# Fitting a nanobody to a bacterial HMA domain-containing protein

The site on this bacterial HMA domain-containing protein is a largely helical surface where serines and amides lie beside greasy side chains. A binder must cover the greasy patches without stranding polar groups away from water or a hydrogen-bond partner.

Target: MAQVKKVTLNIQGMHCNSCASGIQMVLQSTDGVLNASANYDAKKGEVEFDEERTNIDAILKAIEQLGYKAMPQ

Starting nanobody: EVQLVESGGGLVQPGGSLTLSCAASGFTSDDMFMAWYRQAPGKKRELVAGVFHDGRAFYMDSVKGRFTISRDNAKNSVYLQMNSLRAEDTAVYYCAASGTYEGGRTPFYWGQGTLVTVSS

Folding the sequences together gives this model.
Amino acid sequence: MAQVKKVTLNIQGMHCNSCASGIQMVLQSTDGVLNASANYDAKKGEVEFDEERTNIDAILKAIEQLGYKAMPQ
Amino acid sequence: EVQLVESGGGLVQPGGSLTLSCAASGFTSDDMFMAWYRQAPGKKRELVAGVFHDGRAFYMDSVKGRFTISRDNAKNSVYLQMNSLRAEDTAVYYCAASGTYEGGRTPFYWGQGTLVTVSS
């Protein structure tokens, strides 16, 4: 069965609201991610994913490819 | 009302080039993330390239070095220059844009898509 996990991320490098929108859009387009959001003012993201399809390291890599730094809270 | 209109799709030979265009209207801010996605038959829609408000672009590994995304804020448009096209690039290409984060979510807007076929 799917093993759903929810992780809060600290995200560095966001300088505007479109940064947060881009991160959210990319994560929501990533296989195994069920839901994602990003908040520019709080410098945080939240991701809900299926551990059978993806993992936190793949999600962090996707964020880093956009030019941001992310780590689990 | 928010609208995204794609154009530029068509039939092209392997190794060829196409430029896709997306005209955006109805947005009240130029602080938008814009992107191109594609969906091949029988596959999930996948991100191809995106461009942030400040013009910084990113690309998926499968297209890096072959595709270039750019935006023209004066025309409220985004473009995808596709070079060295391969059969696996065949897909319906969609323009996408983010809305404003509000109420715990960011809405995404999608165009109707433009078909790109890479075939001999």

All structures and binding effects here were predicted by computation, not measured in a laboratory. Numbering runs sequentially along each chain, not by an antibody scheme, and residues are the binder's unless assigned to the target. Each mutant was built on and compared with the reference, the best design up to that point.

Mutant 1. Against the target, Met32Tyr/Gly99Ala made for a better predicted binder and became the reference. Position 32 in CDR1 still only grazed target Ser18, as position 99 in CDR3 did target Ser21. Elsewhere, Asp31 gained a hydrogen bond to the target's Ser18 backbone, and Phe33 and Ala96 gained packing against target Val26 and Met25, respectively. A subtle reseating may have outweighed the loss of Lys44's salt bridge and one Tyr37 hydrogen bond.

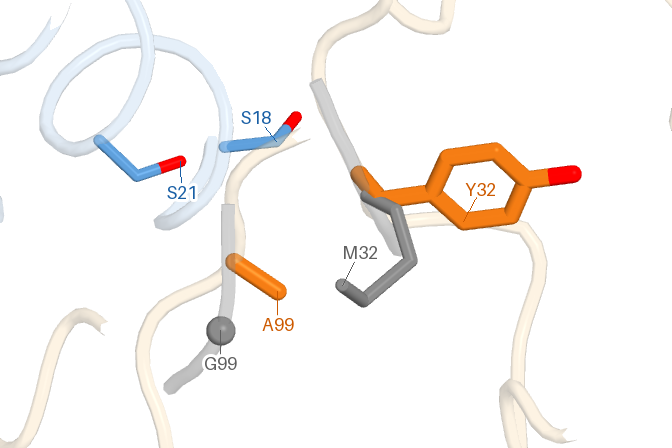
Met32Tyr/Gly99Ala beside target Ser18 and Ser21, with old side chains gray, new ones orange and target residues blue. Here and below, any dashes link polar atoms that lie close in one sampled model; the text goes by what most predictions agree on, which may be fewer bonds.

Mutant 2. The model suggested that Ser29Asp/Thr106Ile left affinity lower than before. Position 29 in CDR1 had no lasting contact either way, while isoleucine in CDR3 kept threonine's packing against target Ser21 and Gln24. The losses lay elsewhere, including Asp31's new hydrogen bond and Phe33's contact with target Val26.

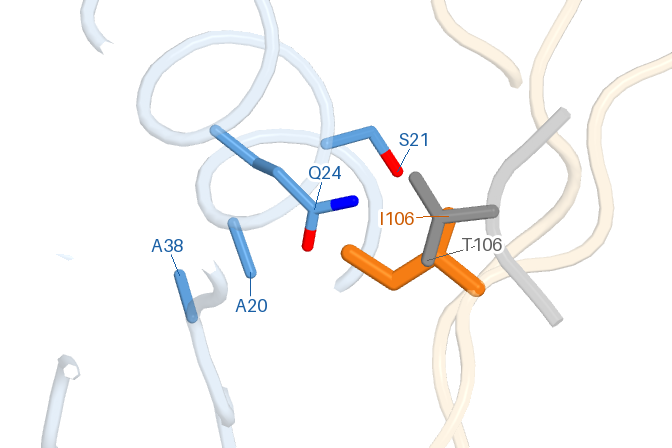
Thr106Ile beside target Ala20, Ser21, Gln24 and Ala38.

Mutant 3. With His53Arg/Thr106Ile in place, the target was predicted to be engaged worse than by the reference. Arginine in CDR2 brushed target Cys16 as well as Ser18, and position 106 kept its partners. Phe33 and Ala96 lost their hold on target Val26 and Met25, which may have weakened the hydrophobic center.

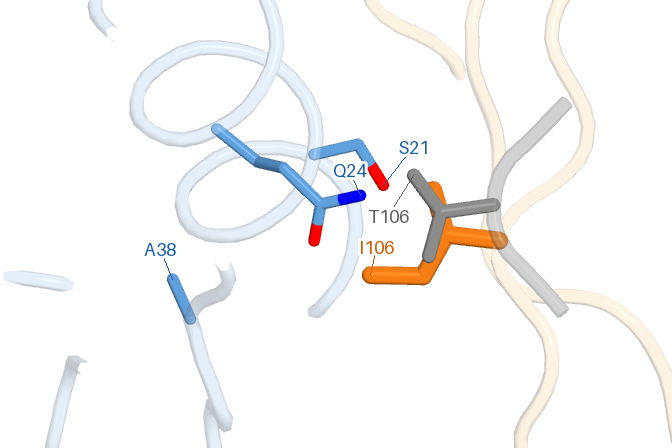
Thr106Ile near target Ser21, Gln24 and Ala38.

Mutant 4. With Phe52Tyr/Phe58Thr, the binder's modelled grip was far worse. These CDR2 rings had covered target Cys19, Val26, Leu66 and Tyr68. The mutant could not be placed reliably, but adding a hydroxyl to one ring and removing the other plausibly spoiled a nonpolar fit.

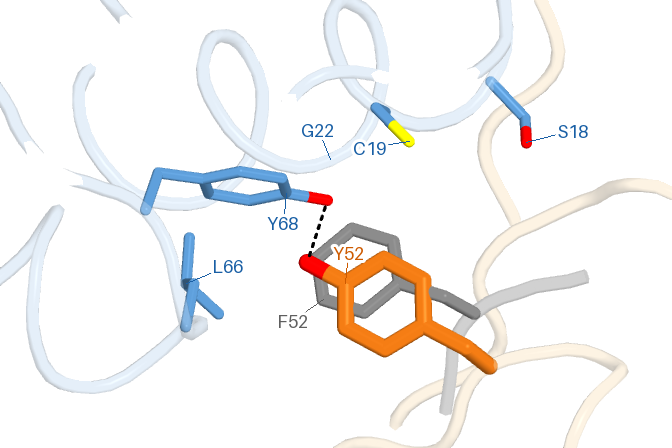
Phe52Tyr among target Cys19, Gly22, Leu66 and Tyr68.

Mutant 5. His53Arg/Ser98Ala was predicted to bind more tightly and became the reference. Alanine in CDR3 gave up serine's hydrogen bonds to target Ser21 but stayed against target Ser21 and Met25. Arg53 again brushed target Cys16, and Lys44 regained its salt bridge to target Asp31. A methyl group may suit the neighboring methionine, though neither edit was tested alone.

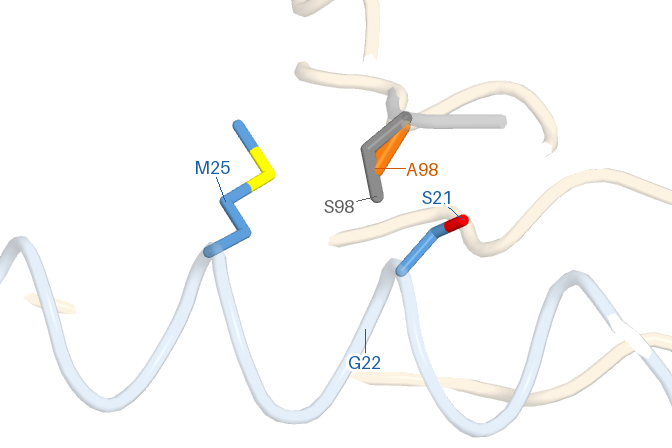
Ser98Ala beside target Ser21, Gly22 and Met25.

Mutant 6. With Thr100Ala/Thr106Ile, the modelled complex seemed more loosely bound. Alanine at CDR3 position 100 still reached target Asn17 but no longer Ser18. Isoleucine, lacking a hydroxyl, lost the hydrogen bond that Thr106 made to target Gln24 in this reference. Either loss could have mattered.

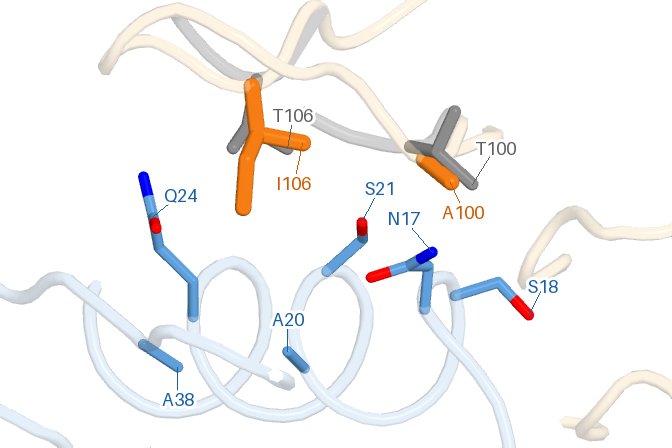
Thr100Ala/Thr106Ile beside target Asn17, Ser18, Ser21 and Gln24.

Mutant 7. Tyr32Phe/Thr106Ile made for a worse predicted binder. Phenylalanine skimmed target Ser18 as tyrosine had, but the hydrogen bonds from position 106 to target Gln24 and from Asp31 to the target's Ser18 backbone disappeared.

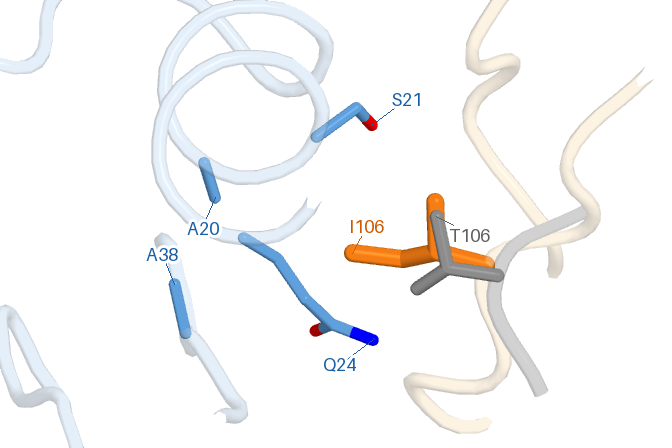
Thr106Ile with target Ala20, Ser21, Gln24 and Ala38.

Mutant 8. The model suggested that Ser29Asp/Thr106Ile, repeated on the newer reference, lowered affinity. Position 29 remained out of steady contact. The hydrogen bond to target Gln24 went, as did Arg56's to the target's Leu66 backbone. The pair had thus fared badly in two backgrounds, with different contacts lost.

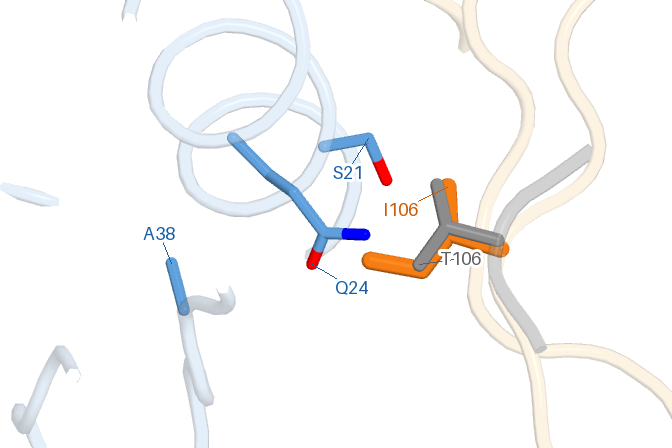
Thr106Ile beside target Ser21, Gln24 and Ala38.

Mutant 9. With Tyr32Pro/Thr106Ile in place, predicted engagement was far worse than the reference's. Besides the bond to target Gln24, Asp31 lost a hydrogen bond to target Ser18, and Arg56 lost contacts with target Leu66 and Tyr68. Proline still grazed target Ser18, but its constrained backbone may have distorted CDR1.

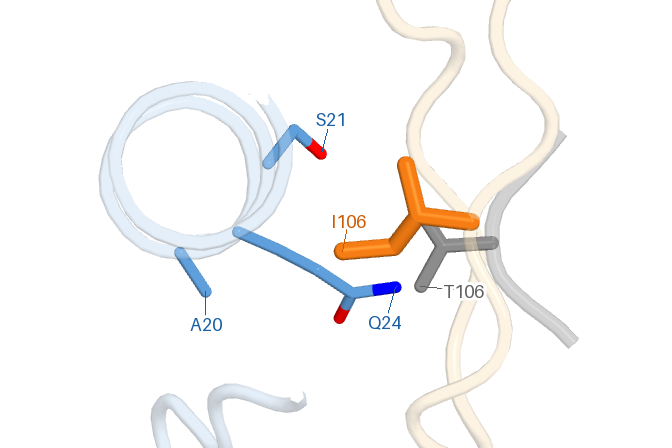
Thr106Ile near target Ala20, Ser21 and Gln24.

Mutant 10. With Gly103Asp/Thr106Ile, the binder was expected to grip the target worse. CDR3 position 103 found no stable partner before or after. Thr100 gained a hydrogen bond to the target's Asn17 backbone, while position 106 again lost its bond to target Gln24. Isoleucine there was a recurring suspect, although it was never isolated.

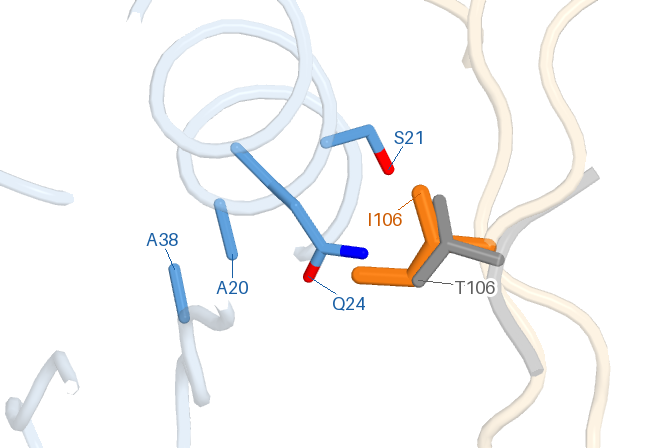
Thr106Ile among target Ala20, Ser21, Gln24 and Ala38.

Mutant 11. Tyr101Leu/Pro107Arg was computed to bind more tightly and became the reference. Tyr101 had grazed target Ser21, yet neither new CDR3 side chain held a steady contact. Asp31 gained packing against target Ser18, while Arg56 lost packing against target Tyr68. These contacts do not explain the improvement.

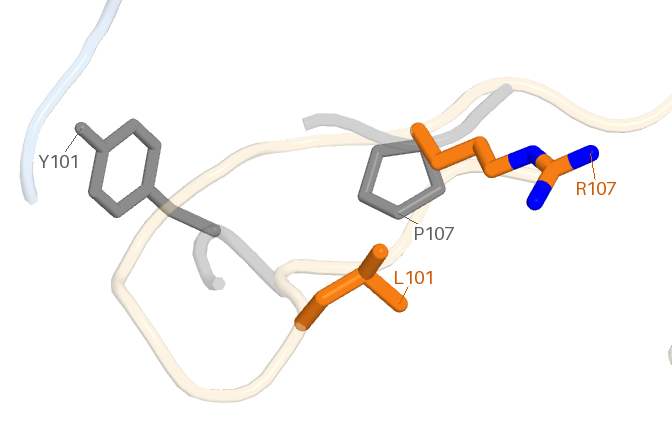
Tyr101Leu/Pro107Arg, with the old binder laid onto the new pose and no target residue close enough to draw.

Mutant 12. With Ala96Phe/Phe108Tyr, the modelled complex seemed far more loosely bound. Both CDR3 positions still met target Met25, but Tyr108 traded packing against target Gln24 and Gln28 for a hydrogen bond to the former. Phe33 lost target Val26, and Tyr37 lost its bond to target Ser29. A bulky ring at 96 may have displaced its neighbors.

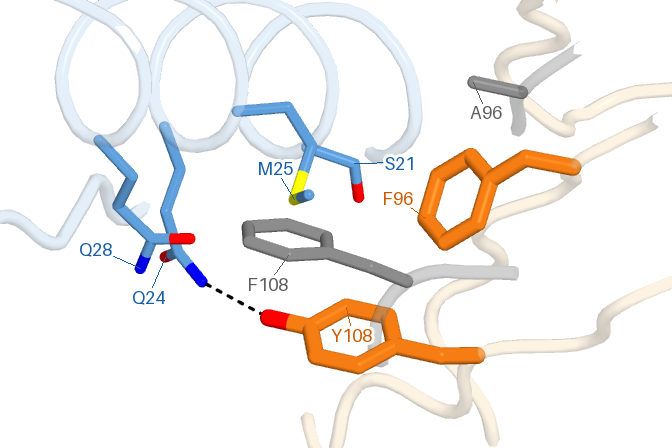
Ala96Phe/Phe108Tyr beside target Ser21, Gln24, Met25 and Gln28.

Mutant 13. Against the target, Phe108Tyr/Tyr109Val made for a worse predicted binder. Tyr108 hydrogen-bonded to target Gln24 and Gln28 instead of packing against them, and position 109 lost its light touch on target Met25. Lys44's salt bridge and the packing of Arg53 and Ala96 also went. New hydrogen bonds, which must compete with water, apparently did not repay these losses.

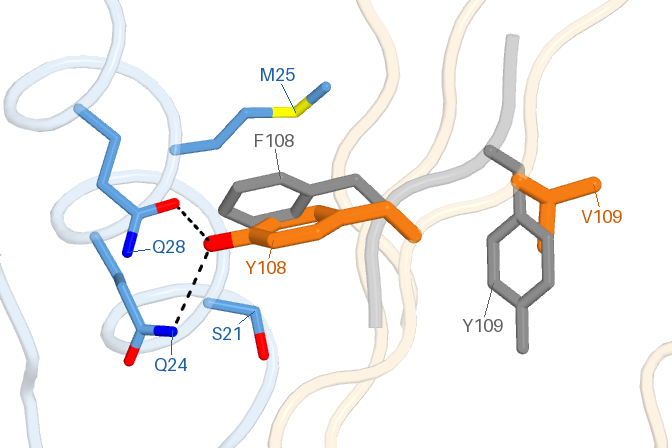
Phe108Tyr/Tyr109Val beside target Ser21, Gln24, Met25 and Gln28.

Mutant 14. The model suggested that Tyr32Met/Ala99Gly left affinity lower. Both positions kept their glancing contacts, but Arg53 and Thr100 stopped packing against target Cys16 and Asn17. This reversal of the first mutant supported an indirect benefit from that pair, perhaps through loop shape.

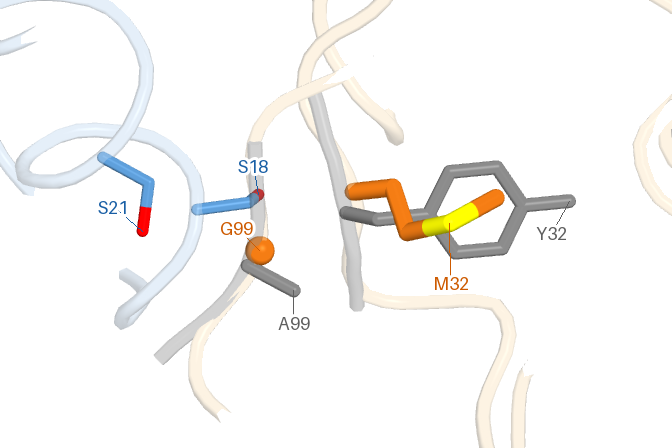
Tyr32Met/Ala99Gly near target Ser18 and Ser21.

Mutant 15. With Arg53Trp/Phe108Ile in place, the target was predicted to be engaged far worse. Tryptophan kept the contact with target Cys16, whereas isoleucine retained target Met25 but lost both glutamines. Phe33 and Ala96 also lost packing. A branched side chain probably could not span the surface that the flat ring had covered, though tryptophan may have contributed.

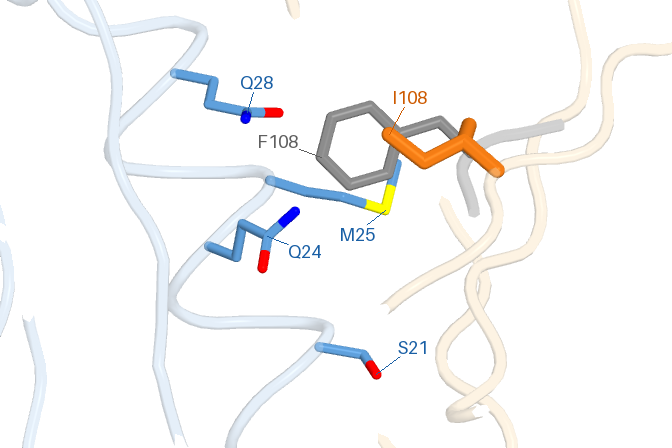
Phe108Ile beside target Ser21, Gln24, Met25 and Gln28.

Mutant 16. With Tyr32Phe/Thr100Ile, the binder's computed grip was worse. Phe32 still skimmed target Ser18. Isoleucine stayed against target Asn17 but lost threonine's hydrogen bonds to target Ser21, and a new bond to that serine from the Ala98 backbone seemingly did not compensate.

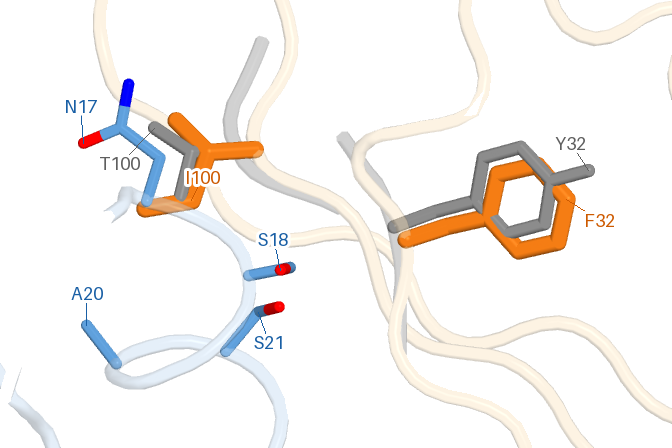
Tyr32Phe/Thr100Ile near target Asn17, Ser18, Ala20 and Ser21.

Mutant 17. Asp31Thr/Ala99Asn was predicted to bind far more loosely. Asp31 had rested against target Cys16 and hydrogen-bonded to both the backbone and side chain of target Ser18, while Ala99 had grazed target Ser21. No trustworthy arrangement emerged for the mutant, so a lost polar anchor and crowding at 99 remain conjectures.

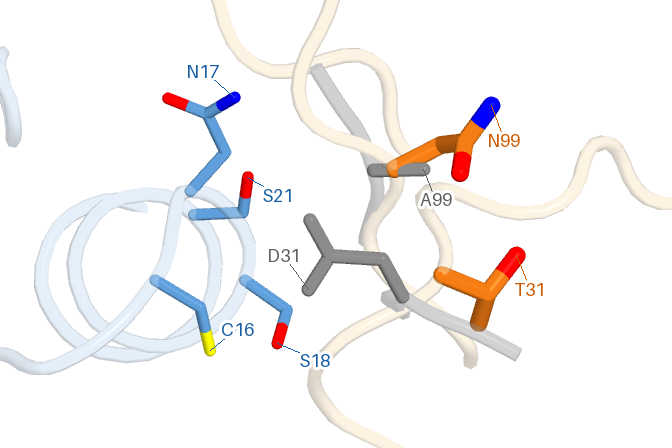
Asp31Thr/Ala99Asn laid onto the earlier design's pose, beside target Cys16, Asn17, Ser18 and Ser21.

The best design overall was mutant 11, carrying Met32Tyr/His53Arg/Ser98Ala/Gly99Ala/Tyr101Leu/Pro107Arg. It was predicted to bind far better than the starting nanobody, with a confidently modelled interface.

Final nanobody: EVQLVESGGGLVQPGGSLTLSCAASGFTSDDYFMAWYRQAPGKKRELVAGVFRDGRAFYMDSVKGRFTISRDNAKNSVYLQMNSLRAEDTAVYYCAAAATLEGGRTRFYWGQGTLVTVSS

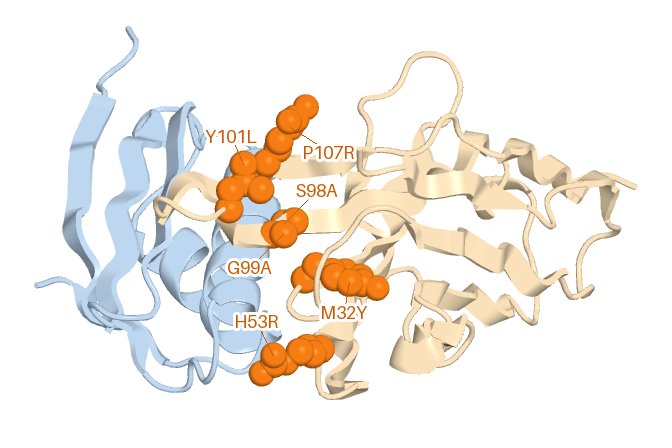
The final complex, with the target pale blue, the binder pale orange and side chains that differ from the start as orange spheres.

For this target, the predictions favor a hydrophobic center. Phe33, Tyr37, Leu47, Phe108 and Trp110 cover target Met25 and Val26, with small alanines at 96 and 98, while Phe52 and Phe58 cover target Cys19, Tyr68 and Leu66. Around that center they favor polar partners: Asp31 for target Ser18, Thr100 for target Ser21, Thr106 beside target Gln24, Arg56 for target Tyr68 and Lys44 for target Asp31. They also favor keeping Tyr32 with Ala99 and Leu101 with Arg107, despite little direct contact. Since every edit came paired, the warnings are tentative, but the predictions disfavor nonpolar replacements for Thr100 or Thr106, bulk at 96, proline at 32, and giving up Asp31 or the phenylalanines at 52, 58 and 108.